# Substitutions in a minibinder against a Bacillales ferredoxin

The target, a ferredoxin from Bacillales: MDRASVEETILAVIDCMRASNHCFSKCLQEEDLLMVAECIRLTKECSEVCALALNALETDSAFTKPIAALCAQVCDTCAVECGRHLHDHCQRCSEACLRCAEACRNLVAA

The starting minibinder, 92 residues long: NRYLPEIEELEEMADEIEEMIEAGADAEDVIEAQEELLEKAARLIKKMKVSKEVEQQLRYAKMFLKHIKEGPDPFSMQLFVNHMRDIAEGLQ

Backbone model:
């Protein structure tokens, strides 16, 4: 895989992991947890899959492409859910997840 | 709900798009159908008194379709369909 493409994906994955963790934490502080329950679930899962993808990219794993493909799907799912909410942390998380999903798909296609 | 027939039409369009995705239709054809669904939903929402959440869901659908166009794949195209069904349900 192209070194520049791998480094670009790593940066997007890190940003998404951080945004998902932040959104997870902020959602737990909301007064109406039922309104953000799905965001809480998906941001946790998104953060975990981003960590797996980061490790795979950093170690040049034989499983990097299937892990990135999964990461793209999880990030898209998280982005759609977070995008439903007006909260700043949800909107910022959705944006980071869309960028990460795009980077992961581009890596898989390469 | 006086708009129920139009809401049902949105759901029918979503079902047709899902069938296209499952059948492996060309991405261009799926995206064109998704654009038509989005436009119809936008016109209906403009006529209705909707919550801020529905307005945000519509804005997000527009942004997500642009995301799909940059790298079409069946999974993200199905996510769009699911999102539009949620909008239609929220209009009822």
């Amino acid at each position: 895989m192209d070194r520049a493409s791998v480094e670009e994906t790593i940066l997007a994955v890190i940003d998404c992991m951080r945004a998902s963790n932040h959104c997870f934490s902020k959602c737990l502080q909301e007064e109406d947890l039922l309104m953000v329950a799905e965001c809480i679930r998906l941001t946790k899962e998104c953060s975990e899959v981003c960590a797996l993808a980061l490790n795979a990219l950093e170690t040049d794993s034989a499983f990097t492409k299937p892990i990135a493909a999964l990461c793209a799907q999880v990030c898209d799912t998280c982005a759609v859910e977070c995008g439903r909410h007006l909260h700043d942390h949800c909107q910022r998380c959705s944006e980071a997840c869309l960028r990460c999903a795009e980077a992961c798909r581009n890596l898989v296609a390469a | 709900n006086r708009y129920l027939p139009e809401i049902e039409e949105l759901e029918e369009m979503a079902d047709e798009i899902e069938e296209m995705i499952e059948a492996g239709a060309d991405a261009e054809d799926v995206i064109e159908a998704q654009e038509e669904l989005l436009e119809k939903a936008a016109r209906l929402i403009k006529k209705m008194k909707v919550s801020k959440e529905v307005e945000q869901q519509l804005r997000y659908a527009k942004m997500f379709l642009k995301h799909i166009k940059e790298g079409p794949d069946p999974f993200s195209m199905q996510l769009f369909v699911n999102h539009m069904r949620d909008i239609a349900e929220g209009l009822q």

The site is a mostly helical face of the target, where nonpolar Ala79, Val80 and Leu98 and the backbone of Gly83 lie among charged residues, including Asp76, Arg84, Glu95, Glu102 and Arg105. The binder meets it with helices 3 and 4 and the loop between them.

All structures and outcomes here are computed, not measured, and may not reflect real binding. Each mutant carries substitutions in the binder and is compared with the incumbent, the best design so far.

## 1. Position 86

Changing aspartate 86 to glutamine, in helix 4, is expected to reduce affinity sharply. Asp86 forms a salt bridge with target Arg84, which a neutral amide cannot do. That may explain the loss, though the mutant has no reliable placement to inspect. The starting design stays.

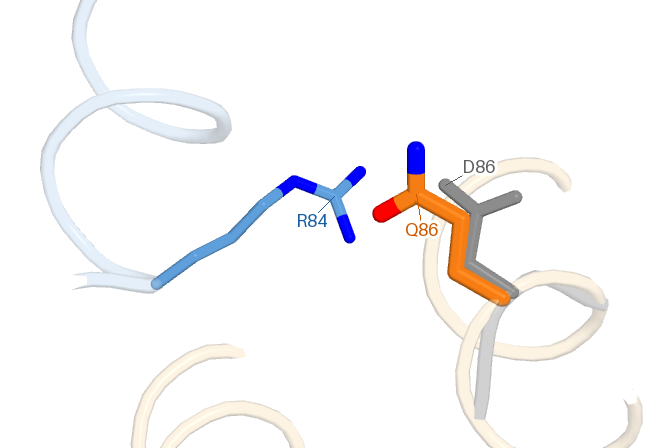
Aspartate 86 (old, gray) to glutamine (new, orange), overlaid on the earlier pose, with target Arg84 (blue). Each close-up shows one of several predicted models, with close polar atoms joined by dashes; the text goes by what most predictions agree on, which may be fewer bonds.

## 2. Position 56

Glutamine 56 to phenylalanine, in helix 3, brings a large predicted loss. Gln56 rests against target Leu86 and hydrogen-bonds to the target's Gln91 and Gly83 backbone. A phenyl ring cannot supply those bonds, a plausible reason why no convincing complex emerges.

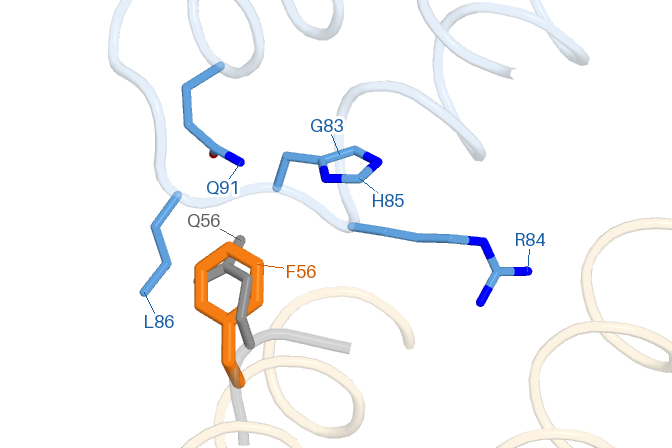
Glutamine 56 to phenylalanine, with target Gly83, Leu86 and Gln91.

## 3. Positions 52, 57, 67 and 83

Lysine 52 to tryptophan, glutamine 57 to tryptophan and histidine 67 to asparagine in helix 3, with histidine 83 to isoleucine in helix 4, greatly underperform in silico. In the incumbent, His67 hydrogen-bonds to target Asp76 and Arg105, and His83 contacts target Val80, while Lys52 and Gln57 only graze the target. The mutant's placement is uncertain, and no single substitution can be blamed.

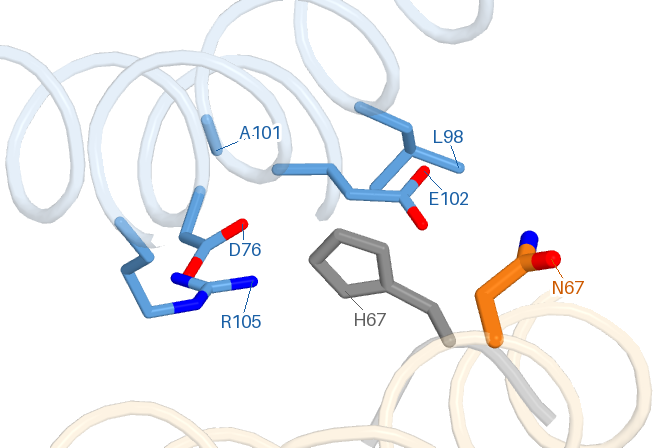
Histidine 67 to asparagine, overlaid on the earlier pose, with target Asp76, Leu98 and Arg105.

## 4. Positions 64 and 75

Phenylalanine 64 to glutamate in helix 3 and phenylalanine 75 to valine in helix 4 are predicted to diminish binding severely. Phe64 lies against target Asp76, Val80 and Leu98, and Phe75 against target Gln73. A carboxylate probably suits the greasy, partly acidic surroundings of position 64 poorly, but it is not tested alone and the mutant cannot be placed reliably.

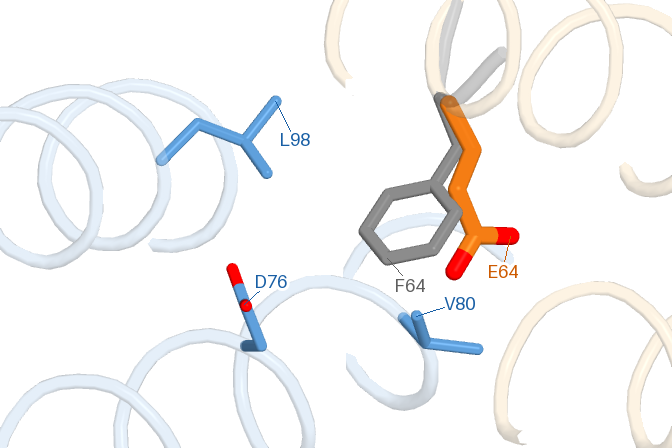
Phenylalanine 64 to glutamate, overlaid on the earlier pose, with target Asp76, Val80 and Leu98.

## 5. Positions 57 and 71

Glutamine 57 to glycine and, in the loop, glycine 71 to glutamine give a large predicted gain. Gly71 only brushes target Arg105, whereas Gln71 settles against the target's Glu102 and Arg105 and hydrogen-bonds to Arg105, Asn106 and the Glu102 backbone. Position 57 gives up a faint contact with target Arg84.

Elsewhere, binder Tyr60 loses its bond to the target's Val80 backbone, and binder Asp73 its salt bridge with target Arg105. The new loop contacts probably outweigh these losses, although the substitutions are not separated. Both are carried forward.

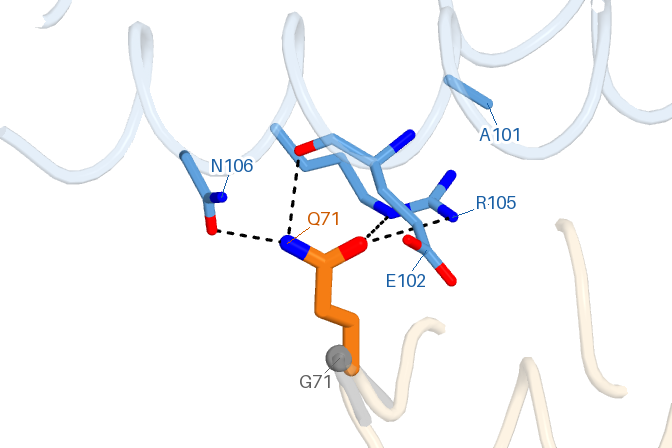
Glycine 71 to glutamine, with target Glu102, Arg105 and Asn106.

## 6. Position 60

Tyrosine 60 to phenylalanine, in helix 3, is expected to enhance affinity and becomes the incumbent. The ring still covers target Ala79, Val80 and Gly83, but the hydrogen bonds to the target's Ser94 and Ala79 backbone disappear. Burying a hydroxyl means stripping water from it, and these bonds may not repay that cost.

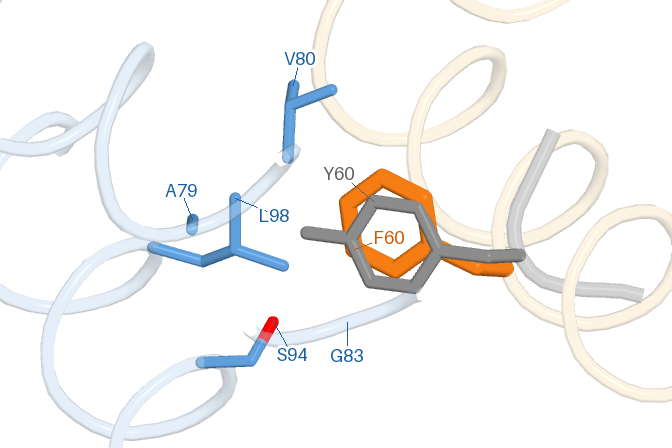
Tyrosine 60 to phenylalanine, with target Ala79, Val80, Gly83 and Ser94.

## 7. Positions 60, 67, 71 and 76

The mutant with phenylalanine 60 to isoleucine, histidine 67 to isoleucine, glutamine 71 to glutamate and serine 76 to lysine is far inferior by the score. No dependable complex is modelled. Ile67 cannot keep the hydrogen bonds to target Asp76 and Arg105, and Glu71 would bring negative charge toward target Glu102. Either could matter, as could losing the Phe60 ring or enlarging Ser76, which skims the target from helix 4.

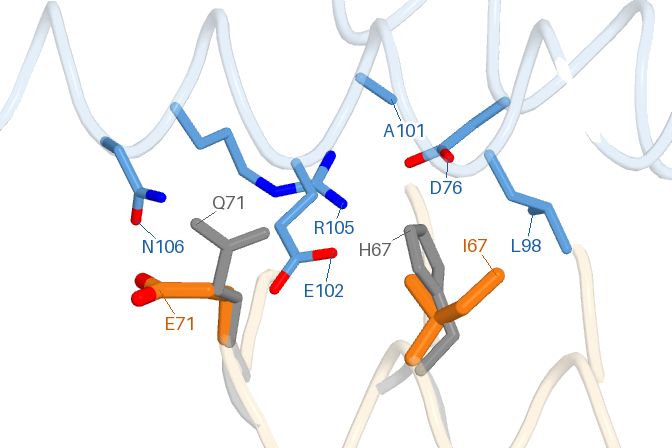
Glutamine 71 to glutamate and histidine 67 to isoleucine, overlaid on the earlier pose, with target Asp76, Glu102 and Arg105.

## 8. Positions 64 and 86

Phenylalanine 64 to leucine with aspartate 86 to asparagine produces a steep predicted loss. Both look conservative, yet one shrinks the side chain facing target Val80 and Leu98, and the other removes the charge paired with target Arg84. The binding mode is unresolved, as is each substitution's share.

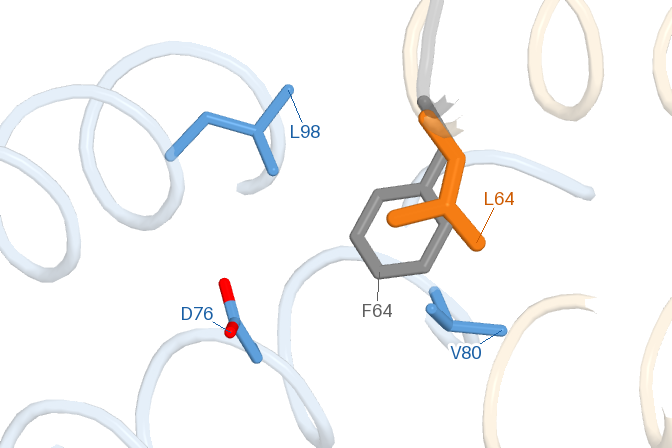
Phenylalanine 64 to leucine, overlaid on the earlier pose, with target Asp76, Val80 and Leu98.

## 9. Positions 56, 64, 75 and 86

Changing glutamine 56, phenylalanine 64 and phenylalanine 75 each to tyrosine, and aspartate 86 to glutamine, is expected to reduce affinity greatly. Tyr56 touches target Leu86 and Gln91 without glutamine's hydrogen bonds, Tyr64 loses contact with target Asp76, and Gln86 meets target Arg84 without a salt bridge. A new hydrogen bond from Tyr75 to target Thr77 apparently cannot compensate.

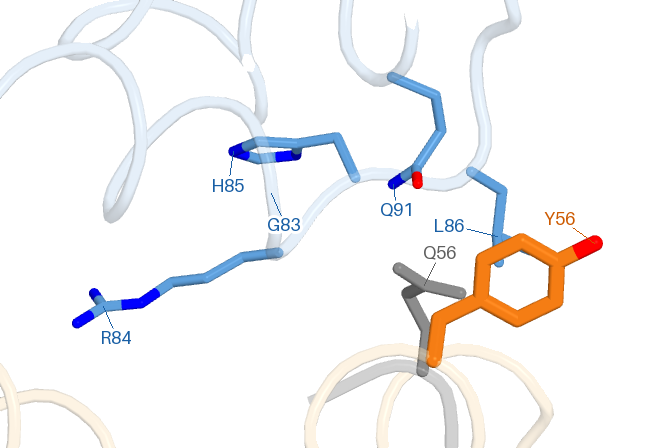
Glutamine 56 to tyrosine, with target Gly83, Leu86 and Gln91.

## 10. Position 67

Histidine 67 to tryptophan underperforms badly in silico. Histidine's compact ring can both donate and accept hydrogen bonds, suiting a spot between target Asp76 and Arg105, beside Leu98. The bulkier indole has no accepting nitrogen and probably cannot fill that role, though its modelled position is too uncertain to tell.

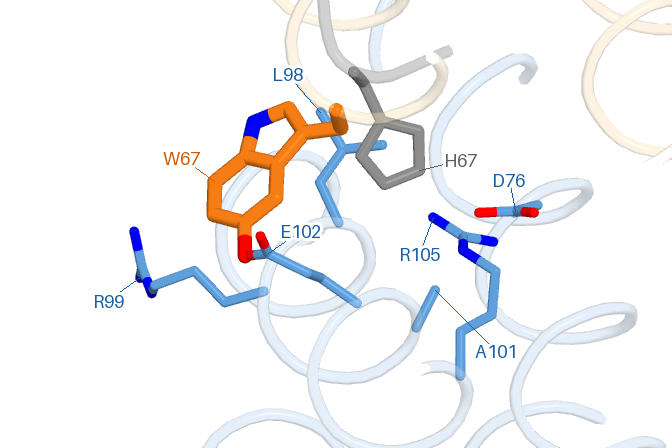
Histidine 67 to tryptophan, with target Asp76, Leu98 and Arg105.

## 11. Positions 56, 63, 67 and 75

Glutamine 56 to alanine, methionine 63 to arginine, histidine 67 to arginine and phenylalanine 75 to glutamine are together predicted to diminish binding heavily. Ala56 loses the bonds to target Gly83 and Gln91, and helix 3 positions 63 and 67 both leave target Leu98, with Arg63 only just reaching target Glu95. Arg67 forms a salt bridge with target Asp76 but drops the bond to Arg105, and binder Gln71 releases the target's Glu102 backbone. New bonds from Gln75 to target Gln73 and Thr77 do not rescue the mutant.

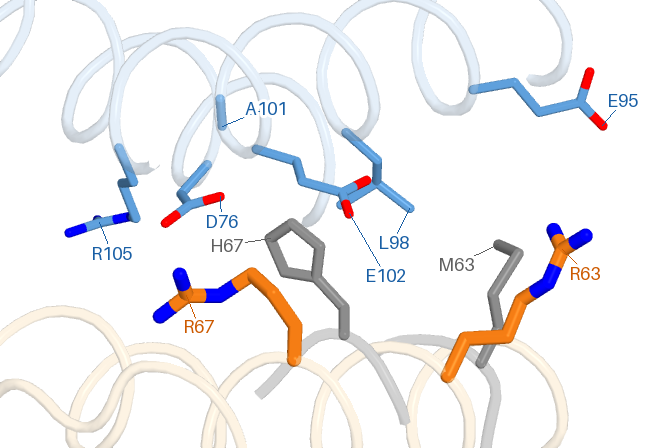
Histidine 67 and methionine 63 each to arginine, with target Asp76, Glu95, Leu98 and Arg105.

## 12. Positions 60, 64, 70 and 86

Phenylalanine 60 to methionine, phenylalanine 64 to isoleucine, glutamate 70 to aspartate and aspartate 86 to asparagine yield a large predicted loss. Both rings over target Val80 go, as does the charge facing target Arg84, while position 70 stays acidic. With no trustworthy complex, the cause remains open.

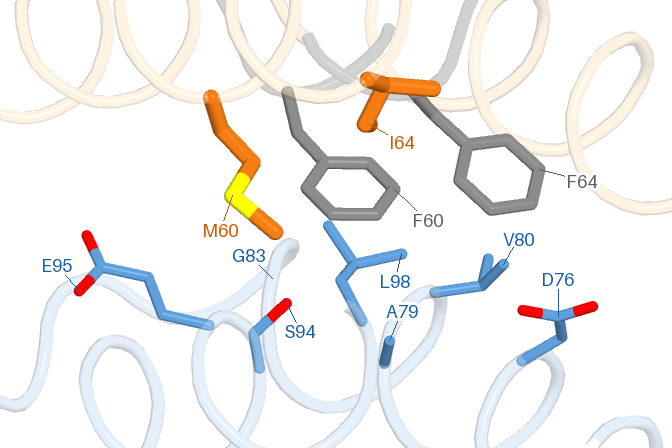
Phenylalanine 60 to methionine and phenylalanine 64 to isoleucine, with target Ala79, Val80 and Leu98.

## 13. Position 71

Glutamine 71 to lysine is inferior by the score. The hydrogen bonds to target Glu102, Arg105 and Asn106 give way to glancing contacts with the target's Arg105, Asn106 and Ala109. Lysine cannot accept hydrogen bonds as an amide does, and target Arg105 may repel it. Glutamine stays.

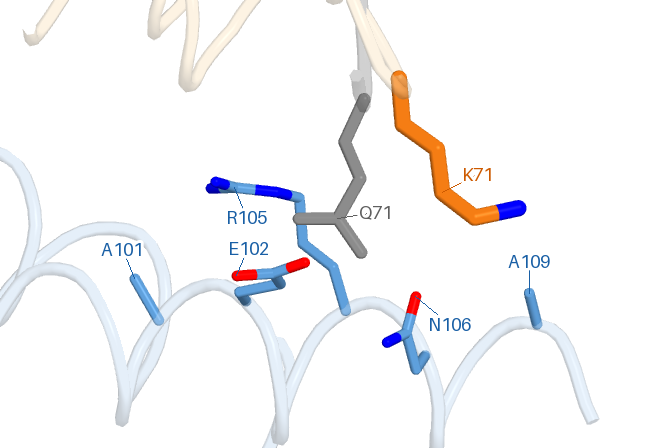
Glutamine 71 to lysine, with target Glu102, Arg105, Asn106 and Ala109.

## 14. Position 70

Glutamate 70 to arginine, in helix 3, is predicted to boost binding. Glu70 sits close to the like charge of target Glu102, whereas Arg70 lies against that residue and forms a salt bridge. Turning repulsion into attraction is the likely benefit, and this mutant becomes the incumbent.

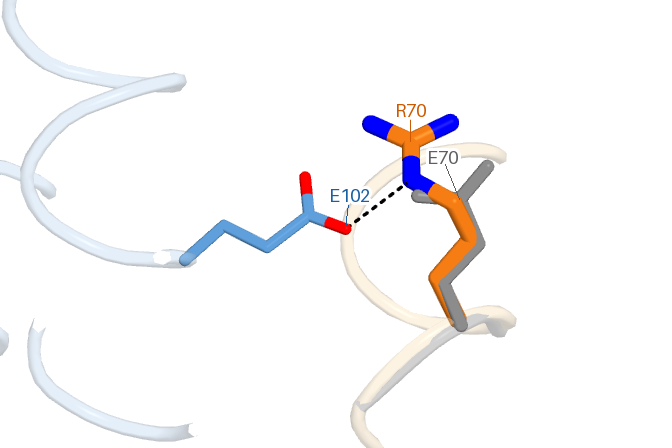
Glutamate 70 to arginine, with target Glu102.

## 15. Positions 17, 56, 71 and 75

Isoleucine 17 to valine, glutamine 56 to alanine, glutamine 71 to asparagine and phenylalanine 75 to glutamine underperform in silico by a wide margin. Ile17, in helix 1, has no lasting target contact. Likelier causes are the lost amide near target Gly83, the shorter reach toward target Arg105 and Asn106, or the missing ring beside target Gln73, but no reliable structure distinguishes them.

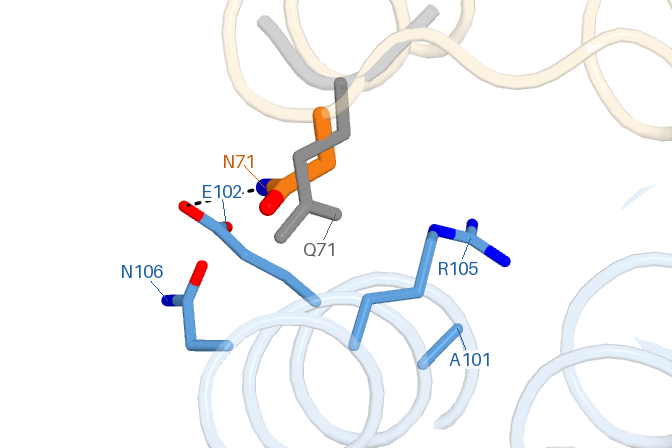
Glutamine 71 to asparagine, with target Glu102, Arg105 and Asn106.

## 16. Position 70

Arginine 70 to lysine leaves predicted affinity about unchanged. Lys70 keeps the salt bridge with target Glu102 without arginine's close packing, suggesting that positive charge matters more here than shape. The incumbent retains arginine.

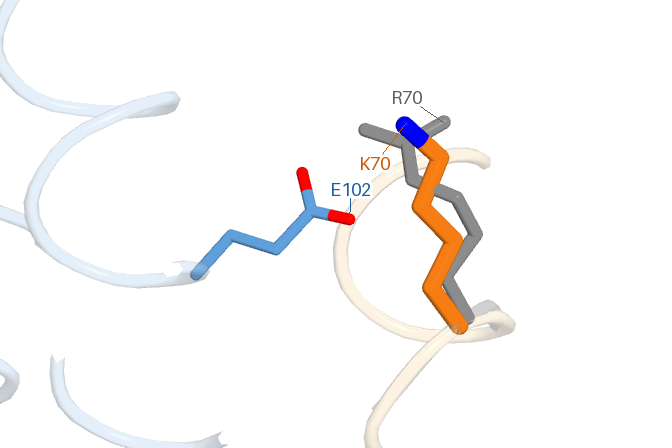
Arginine 70 to lysine, with target Glu102.

## 17. Positions 57, 62, 63 and 73

Glycine 57 to methionine, lysine 62 to phenylalanine and methionine 63 to arginine in helix 3, with aspartate 73 to glutamate in the loop, outperform the incumbent in silico. Met57 gains contact with target Arg84, and Arg63 forms a salt bridge with target Glu95 while staying against Leu98. Glu73, unlike the aspartate it replaces, pairs with target Arg105, though it also nears the like charge of Asp76. Position 62 remains off the interface.

Binder Ser76 gains a hydrogen bond to target Asp76, while binder Lys52 and Leu79 lose contact with target Leu86 and Thr77, respectively. All four substitutions are kept, with none credited alone. Arg63 also appears in mutant 11 without this salt bridge, so its role seems to depend on its neighbours.

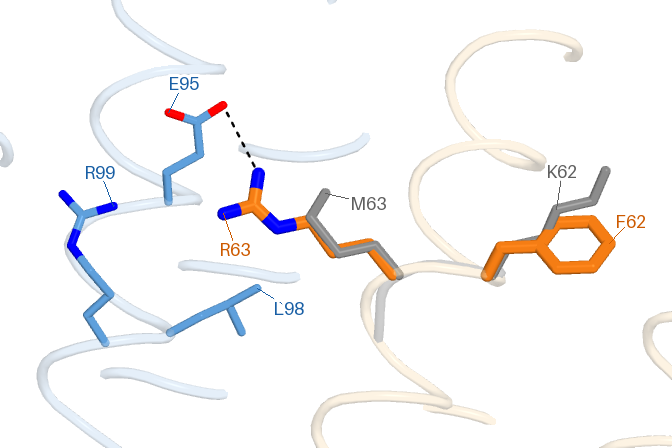
Methionine 63 to arginine and lysine 62 to phenylalanine, with target Glu95, Leu98 and Arg99.

## 18. Positions 59 and 71

Arginine 59 to glutamine, in helix 3, with glutamine 71 to lysine is expected to reduce affinity. Position 59 loses a marginal contact with target Leu86. Lys71 still touches target Arg105 and bonds to Asn106, but lacks the bonds to the target's Arg105 and Glu102 backbone. Binder Gln56 also leaves target Arg84, and binder Ser76 loses its bond to target Asp76. Mutant 13 points to the lysine as the likelier cause, and neither substitution is kept.

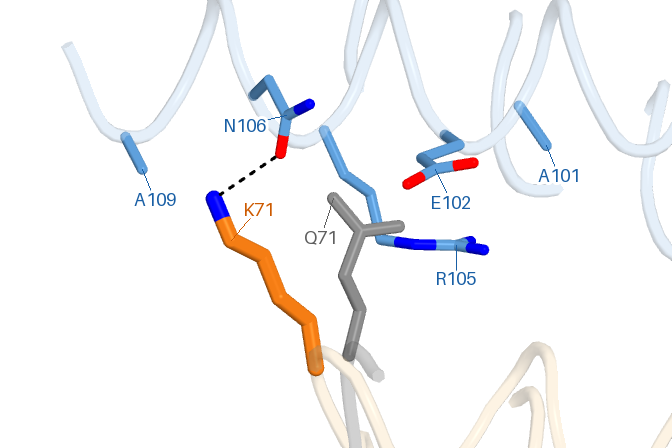
Glutamine 71 to lysine, with target Glu102, Arg105 and Asn106.

## What this target wants from a binder

The best design is mutant 17, far superior to the start by the score and confidently modelled at the interface: NRYLPEIEELEEMADEIEEMIEAGADAEDVIEAQEELLEKAARLIKKMKVSKEVEQMLRFAFRFLKHIKRQPEPFSMQLFVNHMRDIAEGLQ

It differs from the start in carrying Met57, Phe60, Phe62, Arg63, Arg70, Gln71 and Glu73.

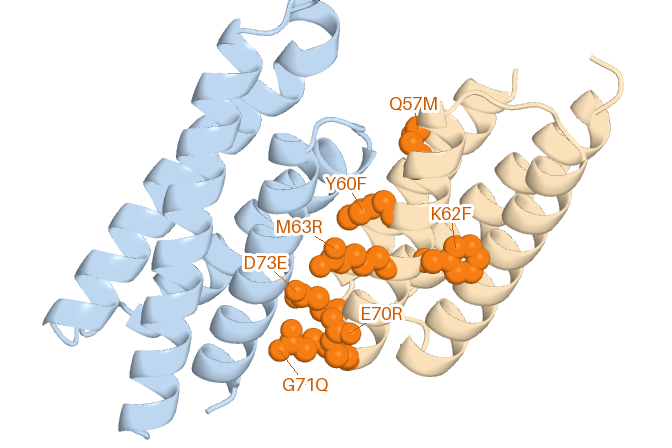
The final complex, with the target pale blue, the binder pale orange and side chains that differ from the start as orange spheres.

The predictions favor an aromatic centre, with binder Phe60 over target Ala79, Val80 and Gly83, and binder Phe64 over target Val80 and Leu98. Phenylalanine is preferred to tyrosine at 60, while the case for Phe64 rests on combined substitutions. The binder's Phe75, Leu79 and His83 extend the contact along helix 4.

Around that centre, they favor side chains that both donate and accept hydrogen bonds: Gln56 for target Gly83 and Gln91, His67 for target Asp76 and Arg105, and Gln71 for target Glu102, Arg105 and Asn106. They also favor complementary charges, with arginine or lysine at 70 facing target Glu102 and aspartate at 86 facing target Arg84. Binder Met57, Arg63 and Glu73, which meet target Arg84, Glu95 and Arg105, are supported only as part of a group.

The predictions argue against aromatic bulk at binder position 56, tryptophan at 67, an acid at 70, lysine at 71 and a neutral amide at 86.